Designing a minibinder against RcsF

The surface covered by the binder was a stretch of beta sheet, bearing a mix of hydroxyl and hydrophobic side chains, and an acidic loop beside it. It belonged to the Rcs stress response system protein RcsF from Motilimonas.

Target sequence: MRKTTLLSTCILVSFVSGCSNYRFHSNVDKENFEQYFKPSQVKVYEKAELAELNYIPLTTVEGSVCKQLEHEAKPTFADARTQARLAAADAGANGIIFSSCIETQDEVCIEATLCYGQAIKVAQ

Starting binder, 66 residues: DKERIEILREILIILRRMKRRLKRMMKLSAQNGGFPGVVAVIEYMYKEVDKFSQYIRKLLIEEDNQ

This is the structural model for those sequences.
């Protein structure tokens, strides 16, 4: 009886301990690195460049930057393009074809920039 | 065509606002003990709006790169 009670307690403790250590701590430095490094993995292509290359289209992507408060930095198209490249990298792309960008606003964002693109995979 | 590009941009802005409102509805429903069936319907609507948004994005990209 006492041995089976100790075994049950150890199992419960292991179960609880496993939940407390995952992903929240491991993502802090990795997230900052990925925000900087991942967009550079995605090359910006013009349509003319792709005429001579083998590539497959993946998904379309949106990059956006939202200013919610008056003291925050003004959103730029460059920042929105960087966000679109990040989204393309997340989709497994190594390239992107941009559309033109949009300045807009809504009930949350007093200023926002949006850039759309086609995520692509270019053959090596 | 410049007029076609403007229309496509306006549609994307509307769809972006719709997705944001649906996302907020999902969050509020889940926080206030919403029925799982209601949350599932809102999530379905979000996915359908997102699919339509992706189609409009393709059209815009094609127009911009002609």
């Amino acid at each position: 009886m006492r041995k089976t009670t100790l075994l049950s307690t150890c199992i419960l403790v292991s179960f609880v301990s496993g939940c407390s250590n995952y992903r929240f701590h491991s993502n802090v430095d990795k997230e900052n690195f990925e925000q900087y490094f991942k967009p550079s993995q995605v090359k910006v292509y013009e349509k003319a460049e792709l005429a001579e290359l083998n590539y497959i289209p993946l998904t379309t992507v949106e990059g956006s930057v939202c200013k919610q408060l008056e003291h925050e930095a003004k959103p730029t198209f460059a920042d929105a393009r960087t966000q679109a490249r990040l989204a393309a990298a997340d989709a497994g792309a190594n390239g992107i074809i941009f559309s033109s960008c949009i300045e807009t606003q809504d009930e949350v964002c007093i200023e926002a920039t949006l850039c759309y693109g086609q995520a692509i995979k270019v053959a090596q | 065509d410049k007029e076609r590009i403007e229309i496509l941009r306006e549609i994307l802005i509307i769809l972006r606002r719709m997705k944001r409102r649906l996302k907020r509805m999902m969050k509020l429903s889940a926080q206030n003990g919403g029925f799982p069936g209601v949350v599932a319907v809102i999530e379905y609507m979000y996915k359908e709006v997102d699919k339509f948004s992706q189609y409009i994005r393709k059209l815009l990209i094609e127009e911009d790169n002609q």

Two binder helices met this surface. On helix 1, R9 and L12 lay against the sheet, while R16, R20, R21 and R24 faced the target's acidic E62, D106 and E107. On helix 2, R57 and I61 rested on target T60, and D64 hydrogen-bonded to target S99 and S100.

All structures and effects on binding here were computed predictions, and none was measured. Each trial made one or more replacements in the template, meaning the best design up to that point.

In trial 1, R20->Q was predicted to leave binding about unchanged. The arginine had formed a salt bridge with target D106 and rested against V108, whereas glutamine offered a hydrogen bond to D106. A neutral polar contact apparently sufficed, although the binder also shifted, bringing its I13 against target T104. The starting design remained the template.

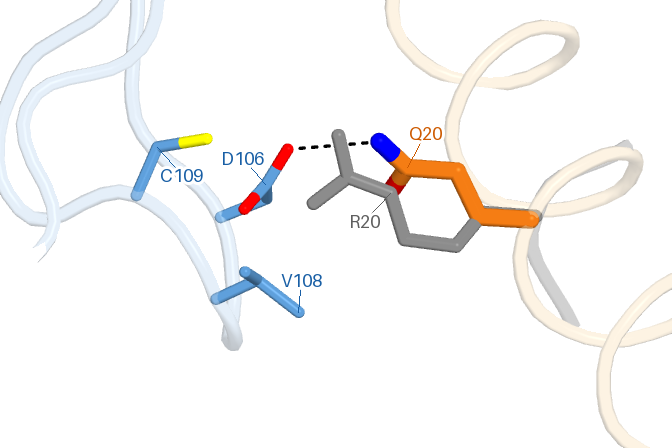
R20->Q beside target D106, V108 and C109, with the old side chain in gray, the new one in orange and target residues in blue. The close-ups each come from a single predicted structure, whose polar contacts are dashed; the text counts only contacts that most of the models share.

Trial 2, R21->K, was expected to come out about level with the template if tested. Lysine preserved the positive charge and the salt bridge to target E107, which probably explained the tie. It was not adopted.

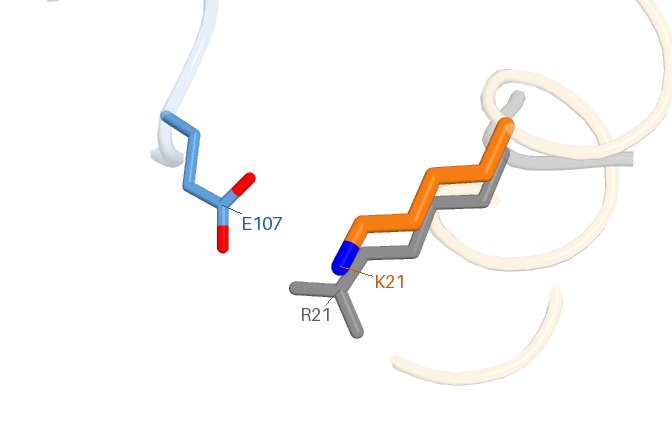
R21->K beside target E107.

With L12->Y + K58->Q + D64->E in trial 3, predicted engagement with the target intensified. Position 12 moved from target Y116 to E62, where the tyrosine added a hydrogen bond. Glutamate at 64, one carbon longer than aspartate, kept the bonds to target S99 and S100 and also reached Y116. Position 58 only grazed target T60 in either form.

The binder shifted too: its R9, R16 and R57 gained hydrogen bonds to target Y116, S64 and T60 respectively, while the salt bridges from R16 to target D106 and from R57 to target E62 opened. A richer polar network plausibly helped, but no single replacement could be credited. This variant became the template.

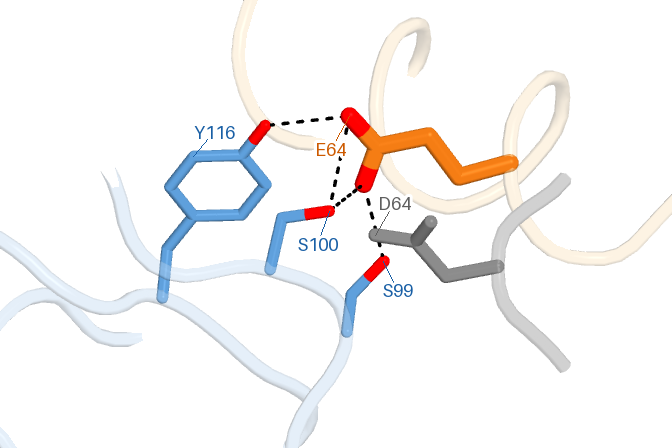
D64->E beside target S99, S100 and Y116.

Trial 4 was R17->K + I61->V + E64->Y: a far worse binder, by prediction. In the template, R17 had bonded to the backbone of target Q105, I61 had covered target T60, Y116 and G117, and E64 had linked the target's hydroxyls. The variant could not be placed reliably, so its contacts were unknown, and it was discarded.

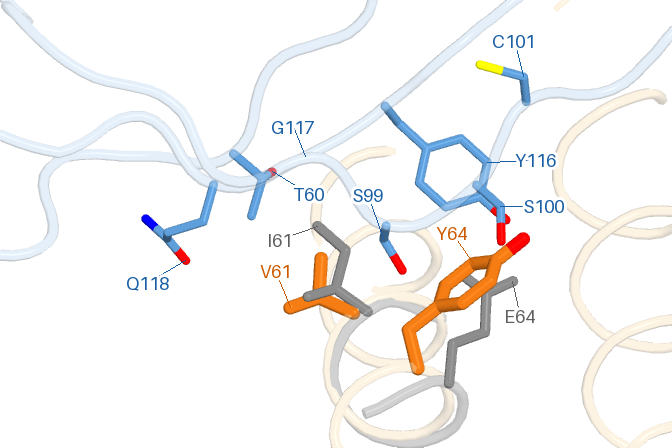
I61->V + E64->Y, laid onto the template's pose, near target T60, S99, S100 and Y116.

Trial 5, R17->K alone, was likely a large setback. Again no dependable binding arrangement emerged, and the template stayed. Arginine had both bonded to target Q105 and lain against D106. Since lysine kept the charge, the reach or shape of the flat guanidinium group probably mattered. This replacement could account for trial 4 by itself, leaving its companions there unjudged.

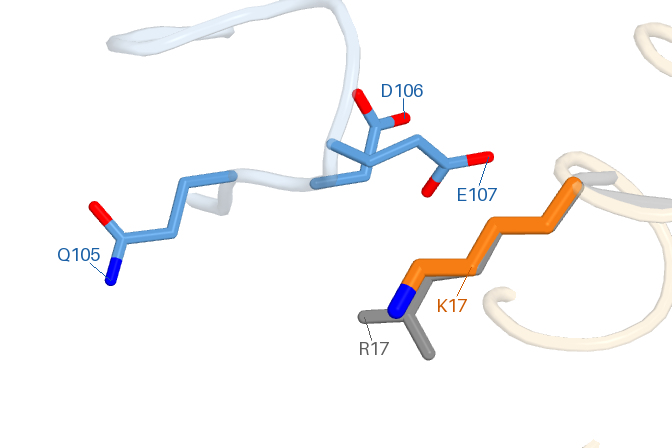
R17->K, laid onto the template's pose, near target Q105, D106 and E107.

In trial 6, the Y12->N + R20->F + R21->Y form was predicted to grip the target far less tightly. It shortened the side chain facing target E62 and removed the charges paired with target D106 and E107. Weaker attraction to this acidic patch was a plausible cause, but the variant's position was too uncertain to tell, and it was dropped.

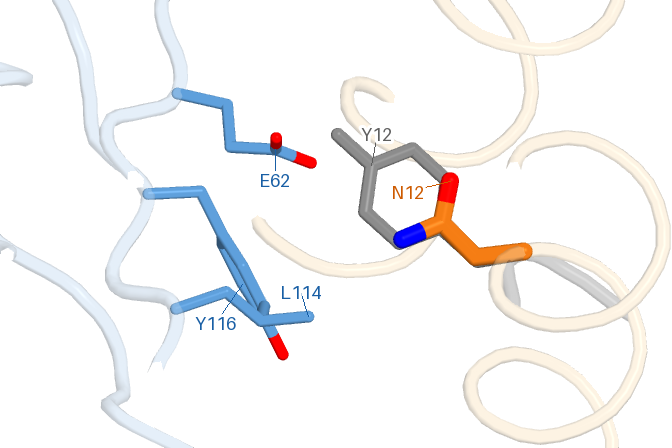
Y12->N, laid onto the template's pose, near target E62, L114 and Y116.

In trial 7, the computational screen found binding about unchanged by Y12->A + Q54->K + R57->Q. Alanine gave up the bond to target E62 and touched Y116, while position 54 stayed peripheral. Glutamine at 57 lost contact with target V61 and E62 but still bonded to T60. A restored salt bridge from binder R16 to target D106 may have helped offset the losses. The template was retained.

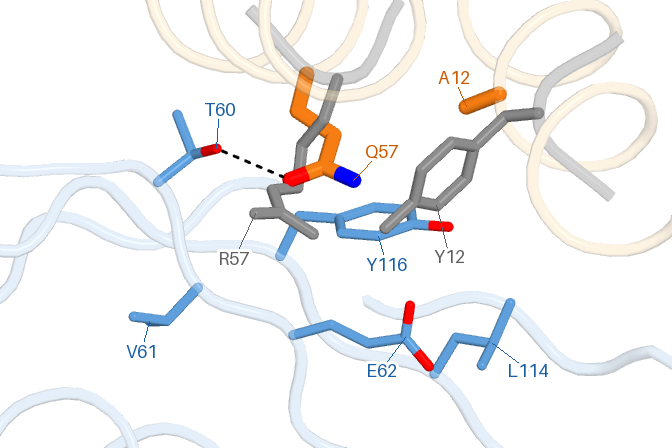
Y12->A + R57->Q beside target T60, E62, L114 and Y116.

Trial 8, I61->H, was expected to come out behind the template. Histidine stayed on target T60, reached I97 and Q118 and bonded to S99, but left Y116 and G117. Meanwhile binder E64 lost its own bond to target S99. The polar ring seemed to sacrifice a hydrophobic fit merely to take over a neighbor's partner, and isoleucine stayed.

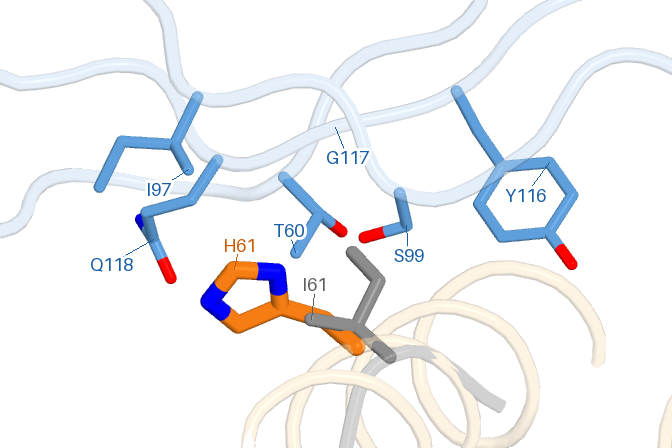
I61->H among target T60, I97, S99, Y116 and Q118.

With I13->Q + R57->V + E64->H in trial 9, modelled engagement faded sharply. I13 had only brushed target T104, whereas R57 had bonded to the backbone and side chain of target T60, and E64 to target S99, S100 and Y116. Disturbing those helix 2 bonds was a reasonable suspect, though there was no trustworthy structure to check. Nothing was carried forward.

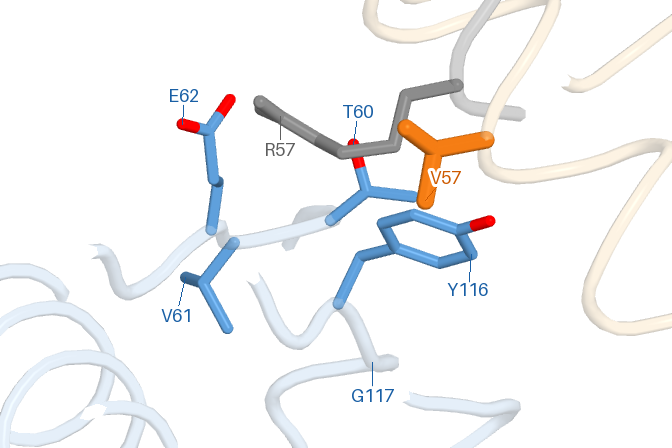
R57->V beside target T60, V61, E62 and Y116.

Trial 10 was R20->K + E64->V + N65->D: a much weaker predicted binder, also discarded. Its placement was unresolved. Lysine retained the charge that had faced target D106, and N65 had hardly met the target, but valine could not reproduce the side-chain hydrogen bonds of E64. That cast suspicion on position 64 without isolating it.

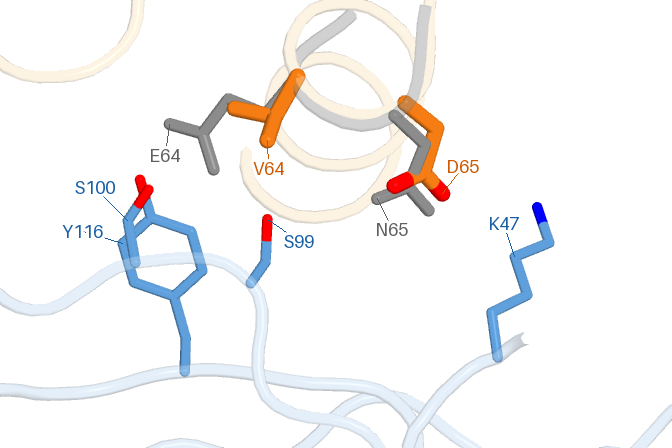
E64->V + N65->D, laid onto the template's pose, near target K47, S99, S100 and Y116.

Trial 11, L60->N, was likely a severe setback. Binder L60 had lain against target Y116, and with asparagine no convincing complex formed. A small polar side chain probably covered the aromatic ring poorly and may also have destabilized helix 2. Leucine was kept.

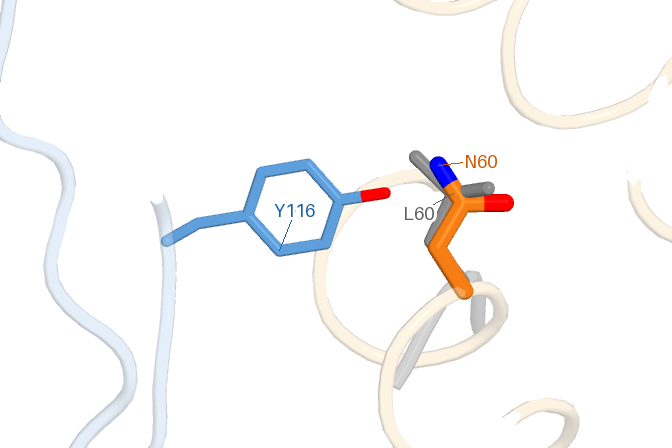
L60->N beside target Y116.

In trial 12, the R9->Q + R21->K + R57->W form was computed to hold the target far more loosely. R9 had bonded to target S100 and Y116, and R57 to target T60; the new contacts could not be established. Since R21->K had been tolerated in the starting design, losing one or both of the other arginines seemed the likelier cause. The template stood.

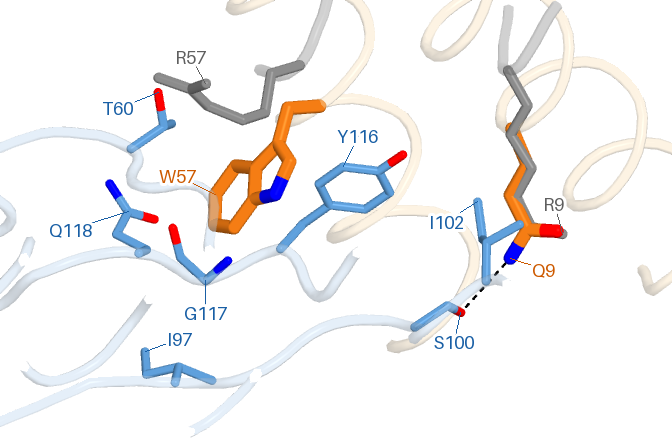
R9->Q + R57->W near target T60, S100, I102 and Y116.

In trial 13, N65->L was predicted to strengthen binding. Asparagine had only skimmed target K47 and S99. Leucine settled against target I97 and S99, and its backbone bonded to target K47. Elsewhere, binder I13 gained contact with target I102. The end of helix 2 had apparently found unused hydrophobic surface, and this variant became the template.

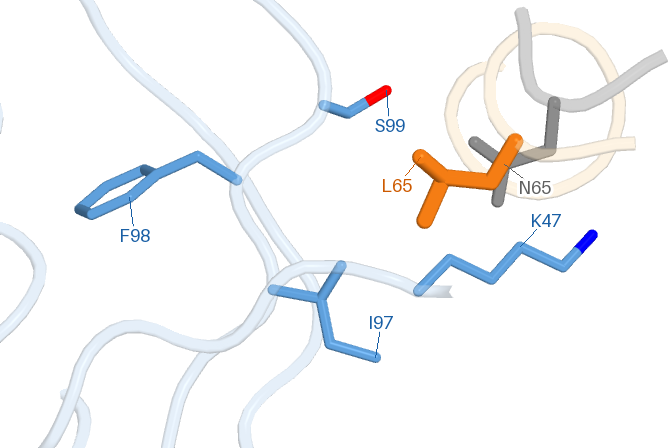
N65->L beside target K47, I97, F98 and S99.

With R57->I in trial 14, predicted engagement fell steeply. Isoleucine touched target T60, E62 and Y116, but lacked arginine's hydrogen bonds to T60 and the salt bridge to E62 present in this template. A new bridge from binder K19 to target E62 did not rescue it. Nonpolar contact alone seemed insufficient here, and arginine stayed.

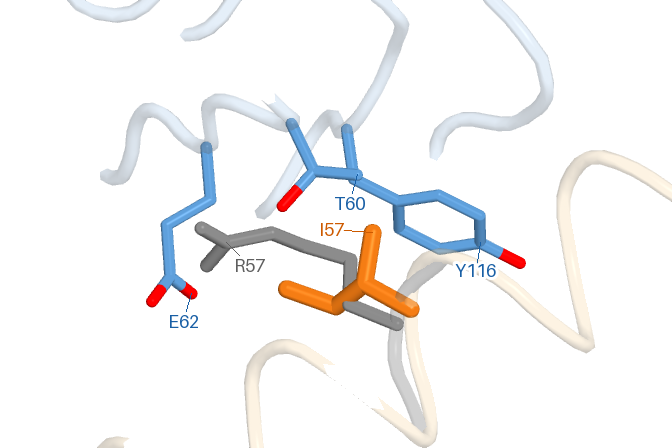
R57->I, with the template laid onto the new pose, near target T60, E62 and Y116.

Trial 15 was I13->V: essentially no change in computed binding. The shorter valine drew back from target I102, suggesting that this contact contributed little. The template kept isoleucine.

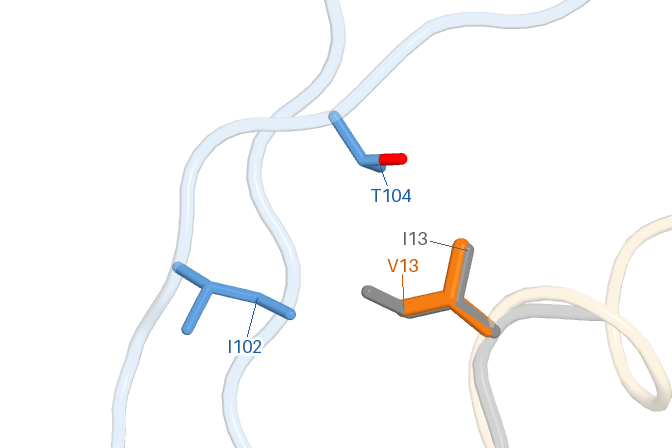
I13->V beside target I102 and T104.

Trial 16, R21->M, was likely a wash. Methionine lost the salt bridge to target E107 and scarcely reached that residue. Exposed salt bridges often add little because water competes for both charges, which would fit the tolerance of both lysine and methionine here. The template was unchanged.

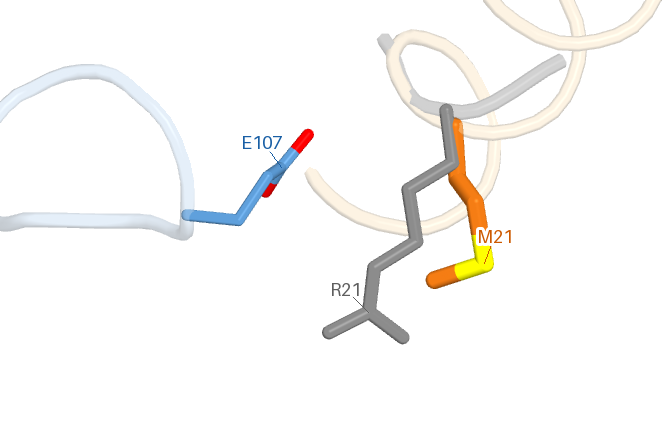
R21->M beside target E107.

In trial 17, the R20->Y + E64->D + Q66->H form was predicted to grip less tightly. Tyrosine forfeited the salt bridge to target D106, and aspartate held target S99 and S100 but fell short of Y116. H66 gained a backbone hydrogen bond to target K47. Either loss could have outweighed that gain, and the set was rejected.

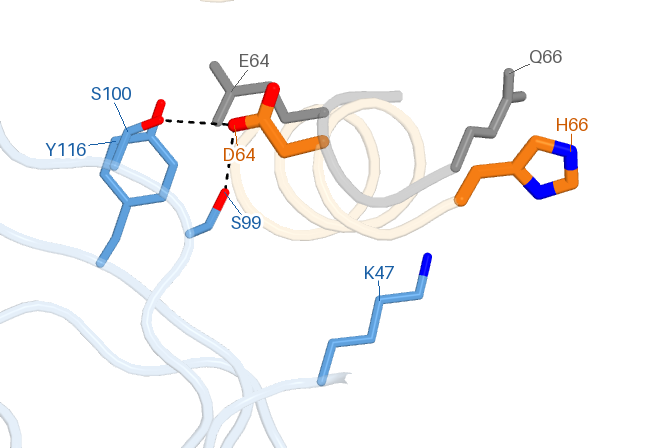
E64->D + Q66->H, with the template laid onto the new pose, near target K47, S99, S100 and Y116.

In trial 18, the screen predicted stronger binding for R16->F. Arginine had bridged to target E62, bonded to S64 and leaned on L114. Phenylalanine instead nestled against target S64, T104 and L114. Binder K19 took up a salt bridge to target E62, binder Y12 met target Y116, and binder R17 bonded to target T104. The ring probably suited this partly nonpolar patch while a neighbor supplied the charge. This variant became the template.

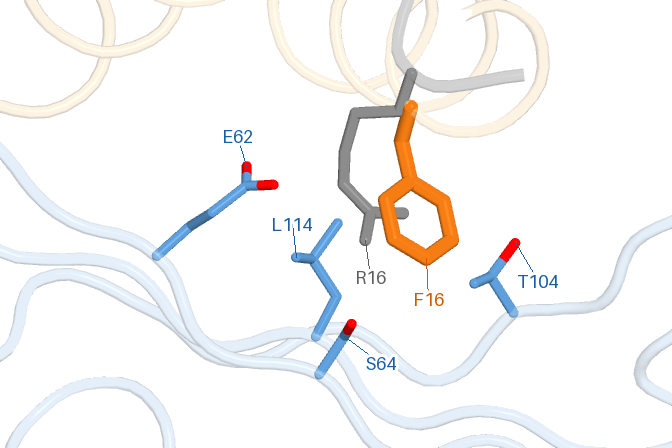
R16->F among target E62, S64, T104 and L114.

Trial 19, R57->Q, was expected to fall behind the template if tested. Glutamine hydrogen-bonded to target T60 and E62, but lost the salt bridge and the contacts with target V61 and Y116. Its polarity may explain why it cost less than isoleucine had. It had been tolerated in trial 7, with other replacements and a template lacking that bridge, so its cost apparently depended on context. Arginine was retained.

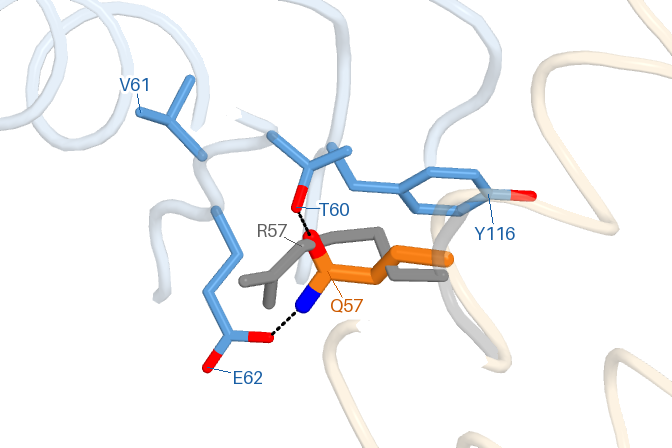
R57->Q beside target T60, V61, E62 and Y116.

The best design overall came from trial 18. It carried L12->Y + R16->F + K58->Q + D64->E + N65->L and was predicted to bind far better than the start, with a confidently modelled interface.

Final sequence: DKERIEILREIYIILFRMKRRLKRMMKLSAQNGGFPGVVAVIEYMYKEVDKFSQYIRQLLIEEELQ

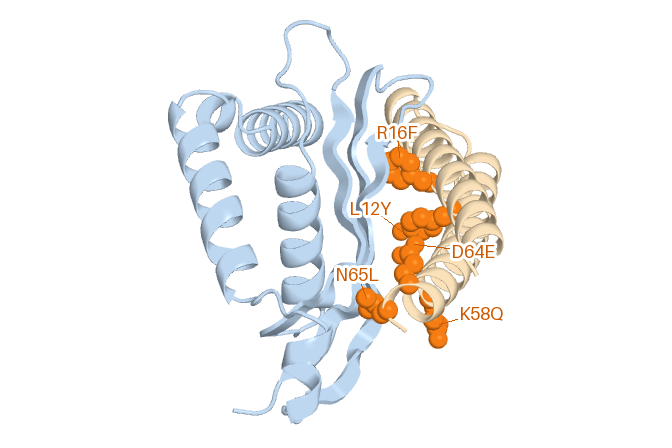
The final complex, with the target in pale blue, the binder in pale orange and side chains that differ from the start as orange spheres.

Over the target's sheet, the predictions favored hydrophobic binder residues: phenylalanine at 16 against target L114, leucine at 60 and isoleucine at 61 against target Y116, and leucine at 65 against target I97. Among these they favored long polar side chains, especially arginine at 57 for target T60 and E62. Glutamate at 64, reaching target S99, S100 and Y116, also appeared useful, although it was changed only in combinations, as were binder R9 and Y12.

At the acidic loop, the predictions favored arginine at binder position 17, where even lysine fared badly, while positions 20 and 21 each tolerated a neutral residue. They argued against putting aromatics at both 20 and 21 together with asparagine at 12, against asparagine at 60 or histidine at 61, and against a purely nonpolar side chain at 57.